Scientist: The target is a G domain-containing protein from Bacillota: MKVINISGNPNTGKTTLLTMLRNQVSPLPNNRFEELTNEKRDFVGVYTIDPRISSEKSNDLGRTYKIAIITEGDSAWAIHKNLNVLEGLINHNQLETQEIKCLFFTSHRLWGKTKEDITKRLSQIFGQELDRYYYATTSVHEADSEAIWRQQKRDLMDLILKEIKFP

The starting design is a 75-residue minibinder: QDDDEKEEKLFKFFNNIFKKALKEFKEAQKKGKGDVKKHSKKYLKFLKAFFKLDPSDFEKIKKKVESFFKDFKSV

Computed backbone of the complex, before any changes:
């Protein structure tokens, strides 16, 4: 299972990036498998991916799969809380963890014990080998236009969208 | 140091509580006694409430957990 960690300081567009990704892969709210949203527009969600969208050559015999997305991760508390919520959603819906091929989540820079504890929690939830991928968001300089900022996030979204491709 | 120790104790407390809630849900589903759909709806409400809680609001989190177990055992 791929675990994609979007790391960066607060207000570098981590939530915006993953919201763009969610809107790209699951644009219709009524078709989302499960999603919890708060008043700050952060969410924890599980989404069904049609293999025809992911790749023409790697169509896994027409089987669908799922991805999970967590947008709130500016503290160790938020990360752990949202991993607990995701575990609850998996069990509530009687999902097999092998159905989830990718997890996207946000964090600050992770080091030492905090990184180890999060890795341990991920292994406990999913019970399988984890392929860890790290992407960074950066601040936009004050002089940069909104268009530059938006294009930077779109380019990063297109890069991480390739991680949803079947193994 | 004291802030780090308090935060670690808070993580441990909430992780244990969440494990307990998950265990109670799984046991209720396995036994099949009572209204399985009612238990499932209550657990989802618990997850929604827990997701929306501010990390600094420990007493609200505690009350939500206590209310969950009270309601869940009464079904």
């Amino acid at each position: 299972m791929k675990v994609i960690n979007i790391s960066g300081n607060p207000n570098t567009g981590k939530t915006t990036l993953l919201t763009m990704l969610r809107n790209q892969v699951s644009p219709l709210p009524n078709n989302r498998f499960e999603e919890l949203t708060n008043e700050k527009r952060d969410f924890v969600g599980v989404y069904t991916i049609d293999p025809r969208i992911s790749s023409e050559k790697s169509n896994d015999l027409g089987r669908t799969y799922k991805i999970a997305i967590i947008t709130e991760g500016d503290s160790a508390w938020a990360i752990h809380k949202n991993l607990n919520v995701l575990e609850g959603l998996i069990n509530h819906n009687q999902l097999e963890t092998q159905e989830i091929k990718c997890l996207f989540f946000t964090s600050h820079r992770l080091w030492g014990k905090t990184k180890e504890d999060i890795t341990k929690r991920l292994s406990q939830i999913f019970g399988q080998e984890l392929d860890r991928y790290y992407y960074a968001t950066t601040s936009v300089h004050e002089a940069d236009s909104e268009a530059i900022w938006r294009q930077q996030k779109r380019d990063l979204m297109d890069l991480i969208l390739k991680e949803i491709k079947f193994p | 140091q004291d802030d780090d120790e308090k935060e670690e104790k808070l993580f441990k407390f909430f992780n244990n509580i969440f494990k307990k809630a998950l265990k109670e849900f799984k046991e209720a589903q396995k036994k099949g006694k009572g209204d399985v759909k009612k238990h499932s709806k209550k657990y989802l409400k618990f997850l929604k409430a827990f997701f929306k809680l501010d990390p600094s609001d420990f007493e609200k989190i505690k009350k939500k957990v206590e209310s969950f177990f009270k309601d869940f055992k009464s079904v």

How does it sit?

Colleague: Its first helix runs from target W77 past N84 to H92. Its second also meets H92 and reaches the target's strands around L36. All structures and binding effects here are computed, not measured, and may be mistaken.

Scientist: Do E8Y, N15R and F25Y strengthen the binder's hold? In helix 1, E8 grazes target K113, N15 hydrogen-bonds to N84, and F25 rests on H92.

Colleague: No, predicted binding gets far weaker. Y8 meets target D117 and Y25 keeps H92, but R15 loses the hydrogen bond and lies beside target R121. Charge repulsion may contribute.

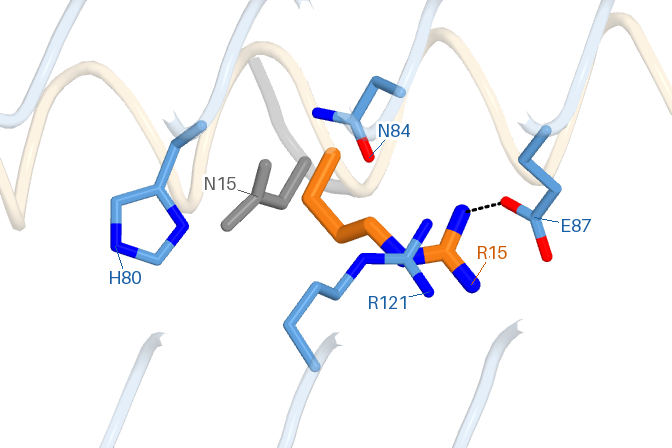
N15R near target N84 and R121, with the old side chain gray, the new orange and target residues blue. These views use one predicted model apiece and draw its polar contacts as dashes; a bond that most other predictions lack is treated as absent in the text.

Scientist: Rate K26R with K48F. K26 hydrogen-bonds to target N91, and K48, in helix 2, touches target L36.

Colleague: Very harmful, the predictions say. R26 keeps the bond but loses its packing against N91, while F48 still touches L36. These modest changes hardly explain the drop.

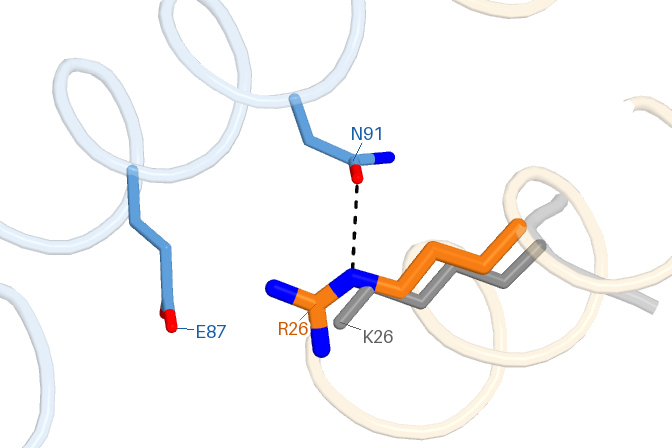
K26R beside target E87 and N91.

Scientist: True or false: with L22V, F25A and F50L, binding falls below the starting design's. L22 contacts target E87 and N91, F25 meets H92, and F50 meets K81.

Colleague: True, it is predicted to bind far less well. V22 retains only N91, A25 loses H92, and L50 touches target V85 while its backbone bonds to K81. Shrinking the helix 1 side chains probably removes useful packing.

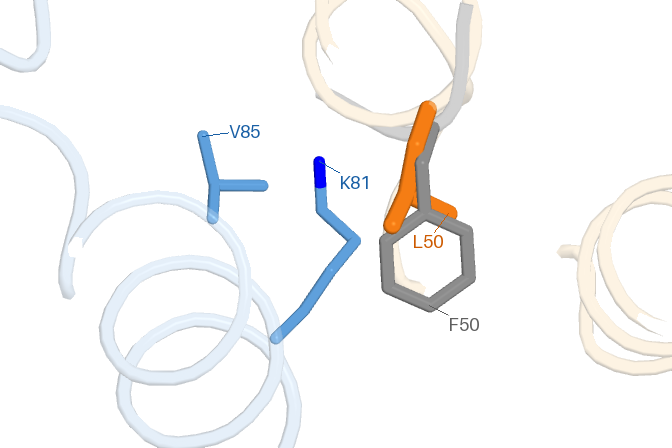
F50L beside target K81 and V85.

Scientist: Predict the outcome of Y43F and F51L, both in helix 2. Y43 lies on target G88 and H92, while F51 nestles among the target's strands, N82 and V85.

Colleague: Complex formation is predicted to be about unchanged, so the starting design stays. Binder F43 keeps both partners, suggesting the hydroxyl is dispensable. L51 packs against a smaller patch, target L36, T37 and N38.

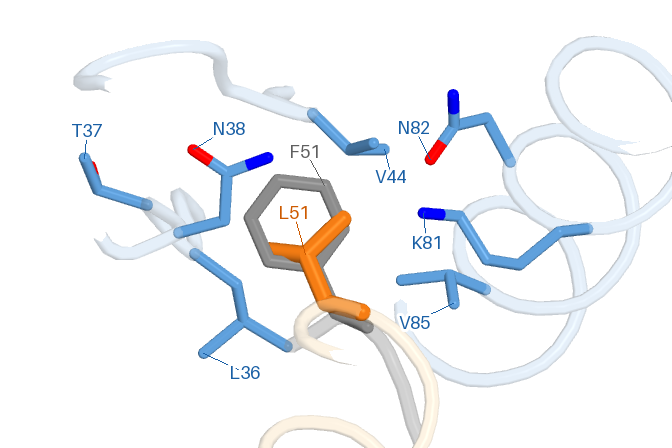
F51L among target L36, T37, N38 and V85.

Scientist: Should F11I with Y43F go into affinity maturation? F11, in helix 1, touches target A76 and W77.

Colleague: Yes, the pair boosts predicted binding and gives the best design so far. I11 adds target H80, while binder F43 keeps tyrosine's contacts. The branched isoleucine may fit better, though neither substitution is tested alone.

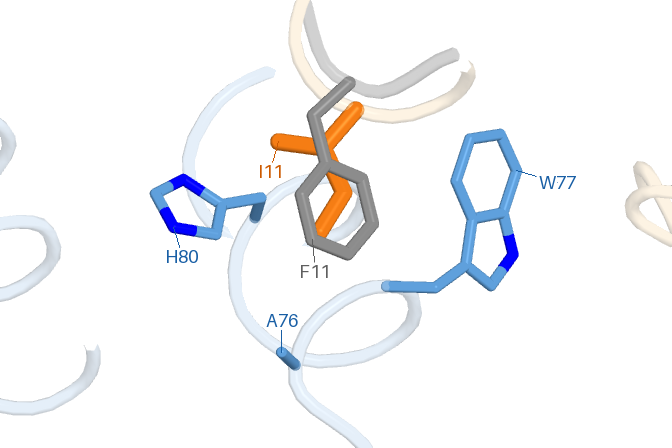
F11I beside target A76, W77 and H80.

Scientist: Does F51Q, replacing that ring against the target's strands, tighten the hold?

Colleague: No, modelled binding stays roughly where it was. Q51 keeps target L36, V85 and its backbone hydrogen bond to K81, so the ring's wider contacts seem unnecessary.

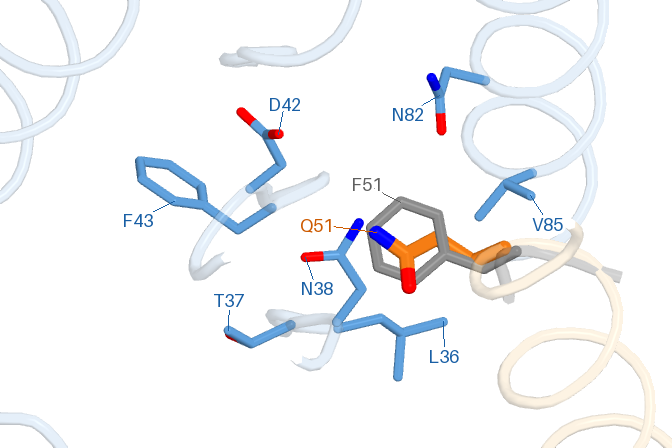
F51Q near target L36, N82 and V85.

Scientist: Rate Q29R, K33G and F51Q together. Q29, in helix 1, brushes target Q94, and loop residue K33 has no lasting contact.

Colleague: Neutral, by prediction, so none is kept. R29 meets target H92 and Q94 and hydrogen-bonds to the backbones of N91 and H92. G33 stays clear, and Q51 behaves as before.

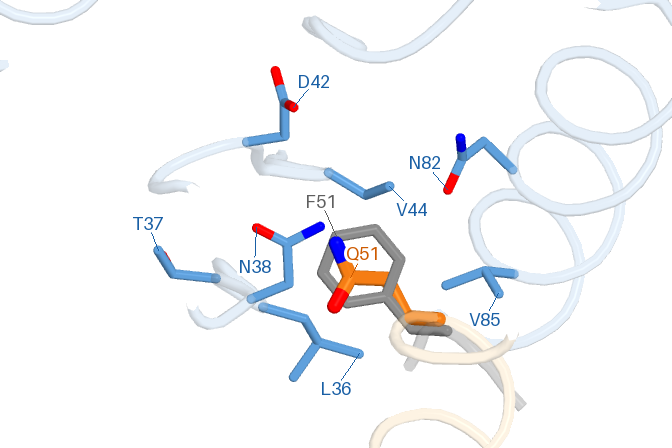
F51Q among target L36, N38, V44 and V85.

Scientist: True or false: N15L, giving up the hydrogen bond to target N84, binds less well than the best design so far.

Colleague: False; it is expected to bind about as well, and N15 stays. L15 leans on target R121, perhaps offsetting the lost bond without the repulsion arginine would bring.

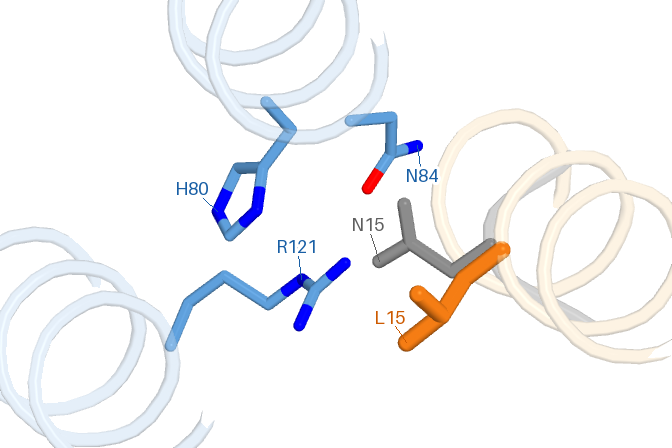
N15L near target H80, N84 and R121.

Scientist: Predict the outcome of K9A with F51Q. K9, in helix 1, has no stable partner on the target.

Colleague: Complex formation is predicted to be unaffected, and neither is retained. A9 makes no steady contact either, and Q51 again holds target L36, V85 and K81.

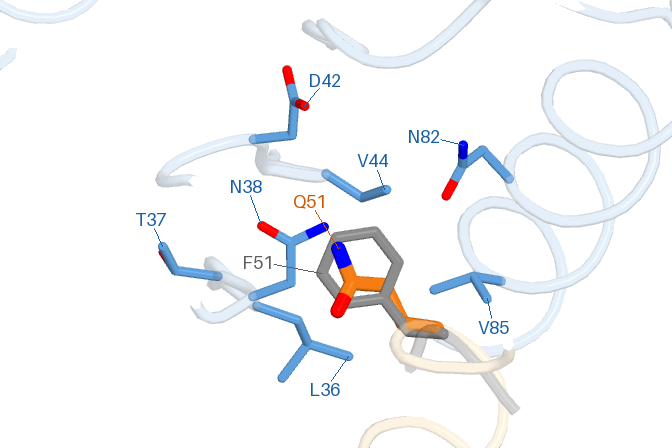
F51Q beside target L36, T37 and V85.

Scientist: Should Q29R go forward alone, at that glancing contact with target Q94?

Colleague: Optional; computed binding seems unaffected, and it is left out. R29 rests on Q94 and bonds to the target backbone at N91. Such peripheral bonds may merely replace bonds to water.

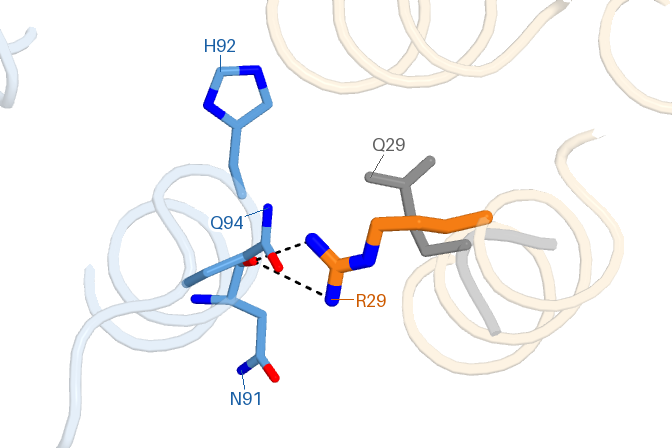
Q29R near target N91, H92 and Q94.

Scientist: Does P55G strengthen the hold? P55, in the loop after helix 2, sits against target W77.

Colleague: Yes, predicted binding strengthens, making this the best design so far. G55 has no steady contact, but binder F14 gains target K81 and N84, and binder D54 forms a salt bridge with K40. Binder F50 eases off K81. A more flexible loop may let the neighbours settle.

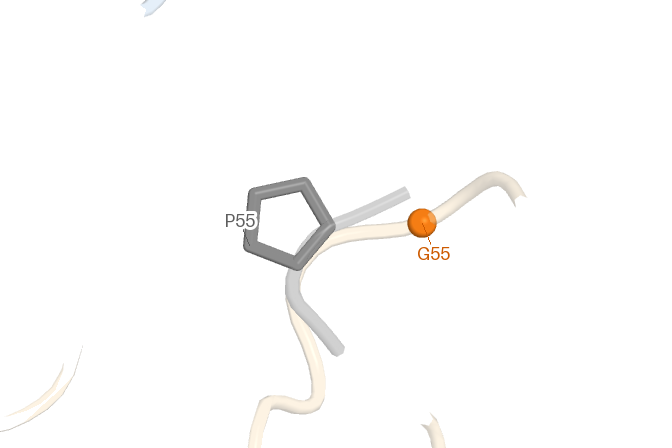
P55G, with the old binder laid onto the new pose.

Scientist: Rate F51Q in this setting, where F51 still covers the target's strands and V85.

Colleague: Most likely neutral for predicted binding, so F51 stays. Q51 touches target L36, T37 and V85 and adds a hydrogen bond to the backbone of D42, possibly balancing the lost packing.

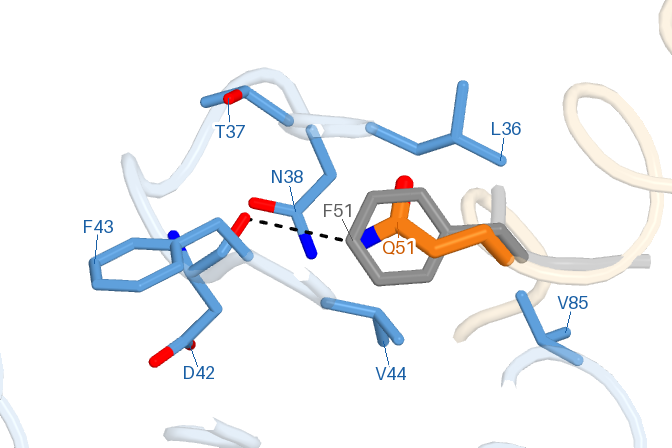
F51Q among target L36, T37, D42 and V85.

Scientist: True or false: L10V, L22K and L53V weaken binding. L10 and loop residue L53 touch target W77, and L22 lies against E87 and N91.

Colleague: True, modelled binding is weaker. K22 gains a salt bridge to E87 and V53 keeps its contacts, but V10 scarcely reaches W77, and binder D54 loses target K40. Those losses may outweigh the new charge pair.

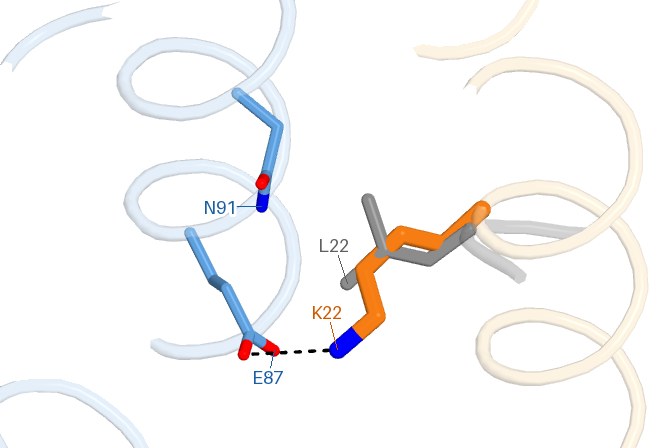
L22K beside target E87 and N91.

Scientist: Predict the outcome of F14N, F18K and L47M. F14 covers target W77, K81 and N84, F18 meets N84 and E87, and L47 meets G88 and L89.

Colleague: Complex formation is predicted to be strongly disfavoured. N14 keeps only W77, and M47 only G88. K18 pairs with E87 but approaches positively charged target R121, and binder D54 loses its salt bridge. Losing hydrophobic cover is a plausible cause.

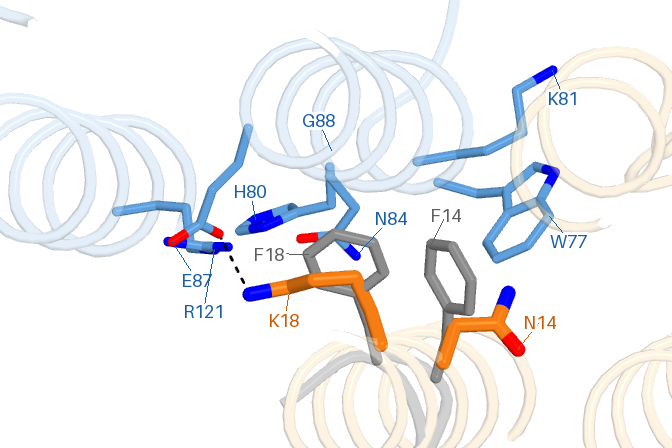
F18K and F14N near target W77, N84, E87 and R121.

Scientist: Should K48R, F50L and F51Q go forward? K48 touches target L36, F50 now skims K81 and V85, and F51 faces the strands.

Colleague: Yes, they boost predicted binding, and all are kept. R48 and L50 match their predecessors' contacts, Q51 bonds to target D42's backbone, and binder K52 gains target N38. F51Q alone is neutral, so the gain seems to need another of these substitutions.

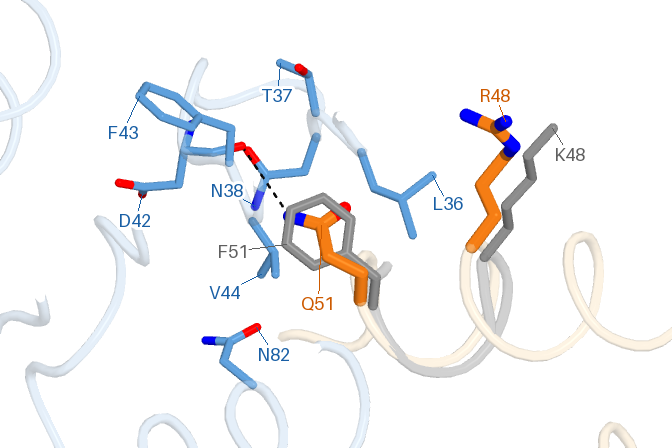
F51Q and K48R near target L36, N38 and D42.

Scientist: Does R48K, undoing the substitution against target L36, strengthen the hold?

Colleague: No, expected binding is about the same, and R48 stays. Lysine also touches L36, so arginine seems inessential. That points to F50L, alone or with F51Q, in the previous round, though its contacts don't explain why.

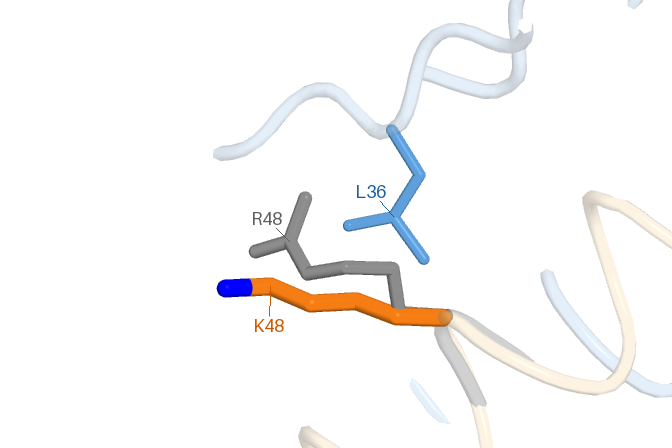
R48K beside target L36.

Scientist: Which design is best overall?

Colleague: The one carrying F11I, Y43F, K48R, F50L, F51Q and P55G, predicted to bind far better than the start, with a confidently modelled interface: QDDDEKEEKLIKFFNNIFKKALKEFKEAQKKGKGDVKKHSKKFLKFLRALQKLDGSDFEKIKKKVESFFKDFKSV

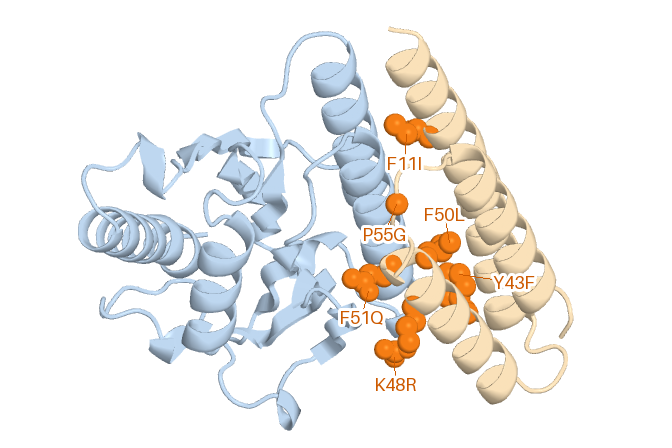
The final complex, target pale blue and binder pale orange, with side chains that differ from the start as orange spheres.

Scientist: What does this target want from a binder?

Colleague: The predictions favour hydrophobic cover along its helical face: binder L10, I11 and F14 around target W77, F18 and L22 along N84 to N91, and F25, F43 and L47 around G88 and H92. They also favour glycine at binder position 55. Position 51 accepts phenylalanine, leucine or glutamine, each keeping its backbone bond to target K81, and glutamine does well alongside L50. Position 48 takes lysine or arginine.

They discourage shrinking the helix 1 hydrophobic residues or making them polar, placing positive charge near target R121, and combining K26R with K48F, though all these warnings come from grouped substitutions. An extra hydrogen bond or salt bridge is no guarantee of better predicted binding.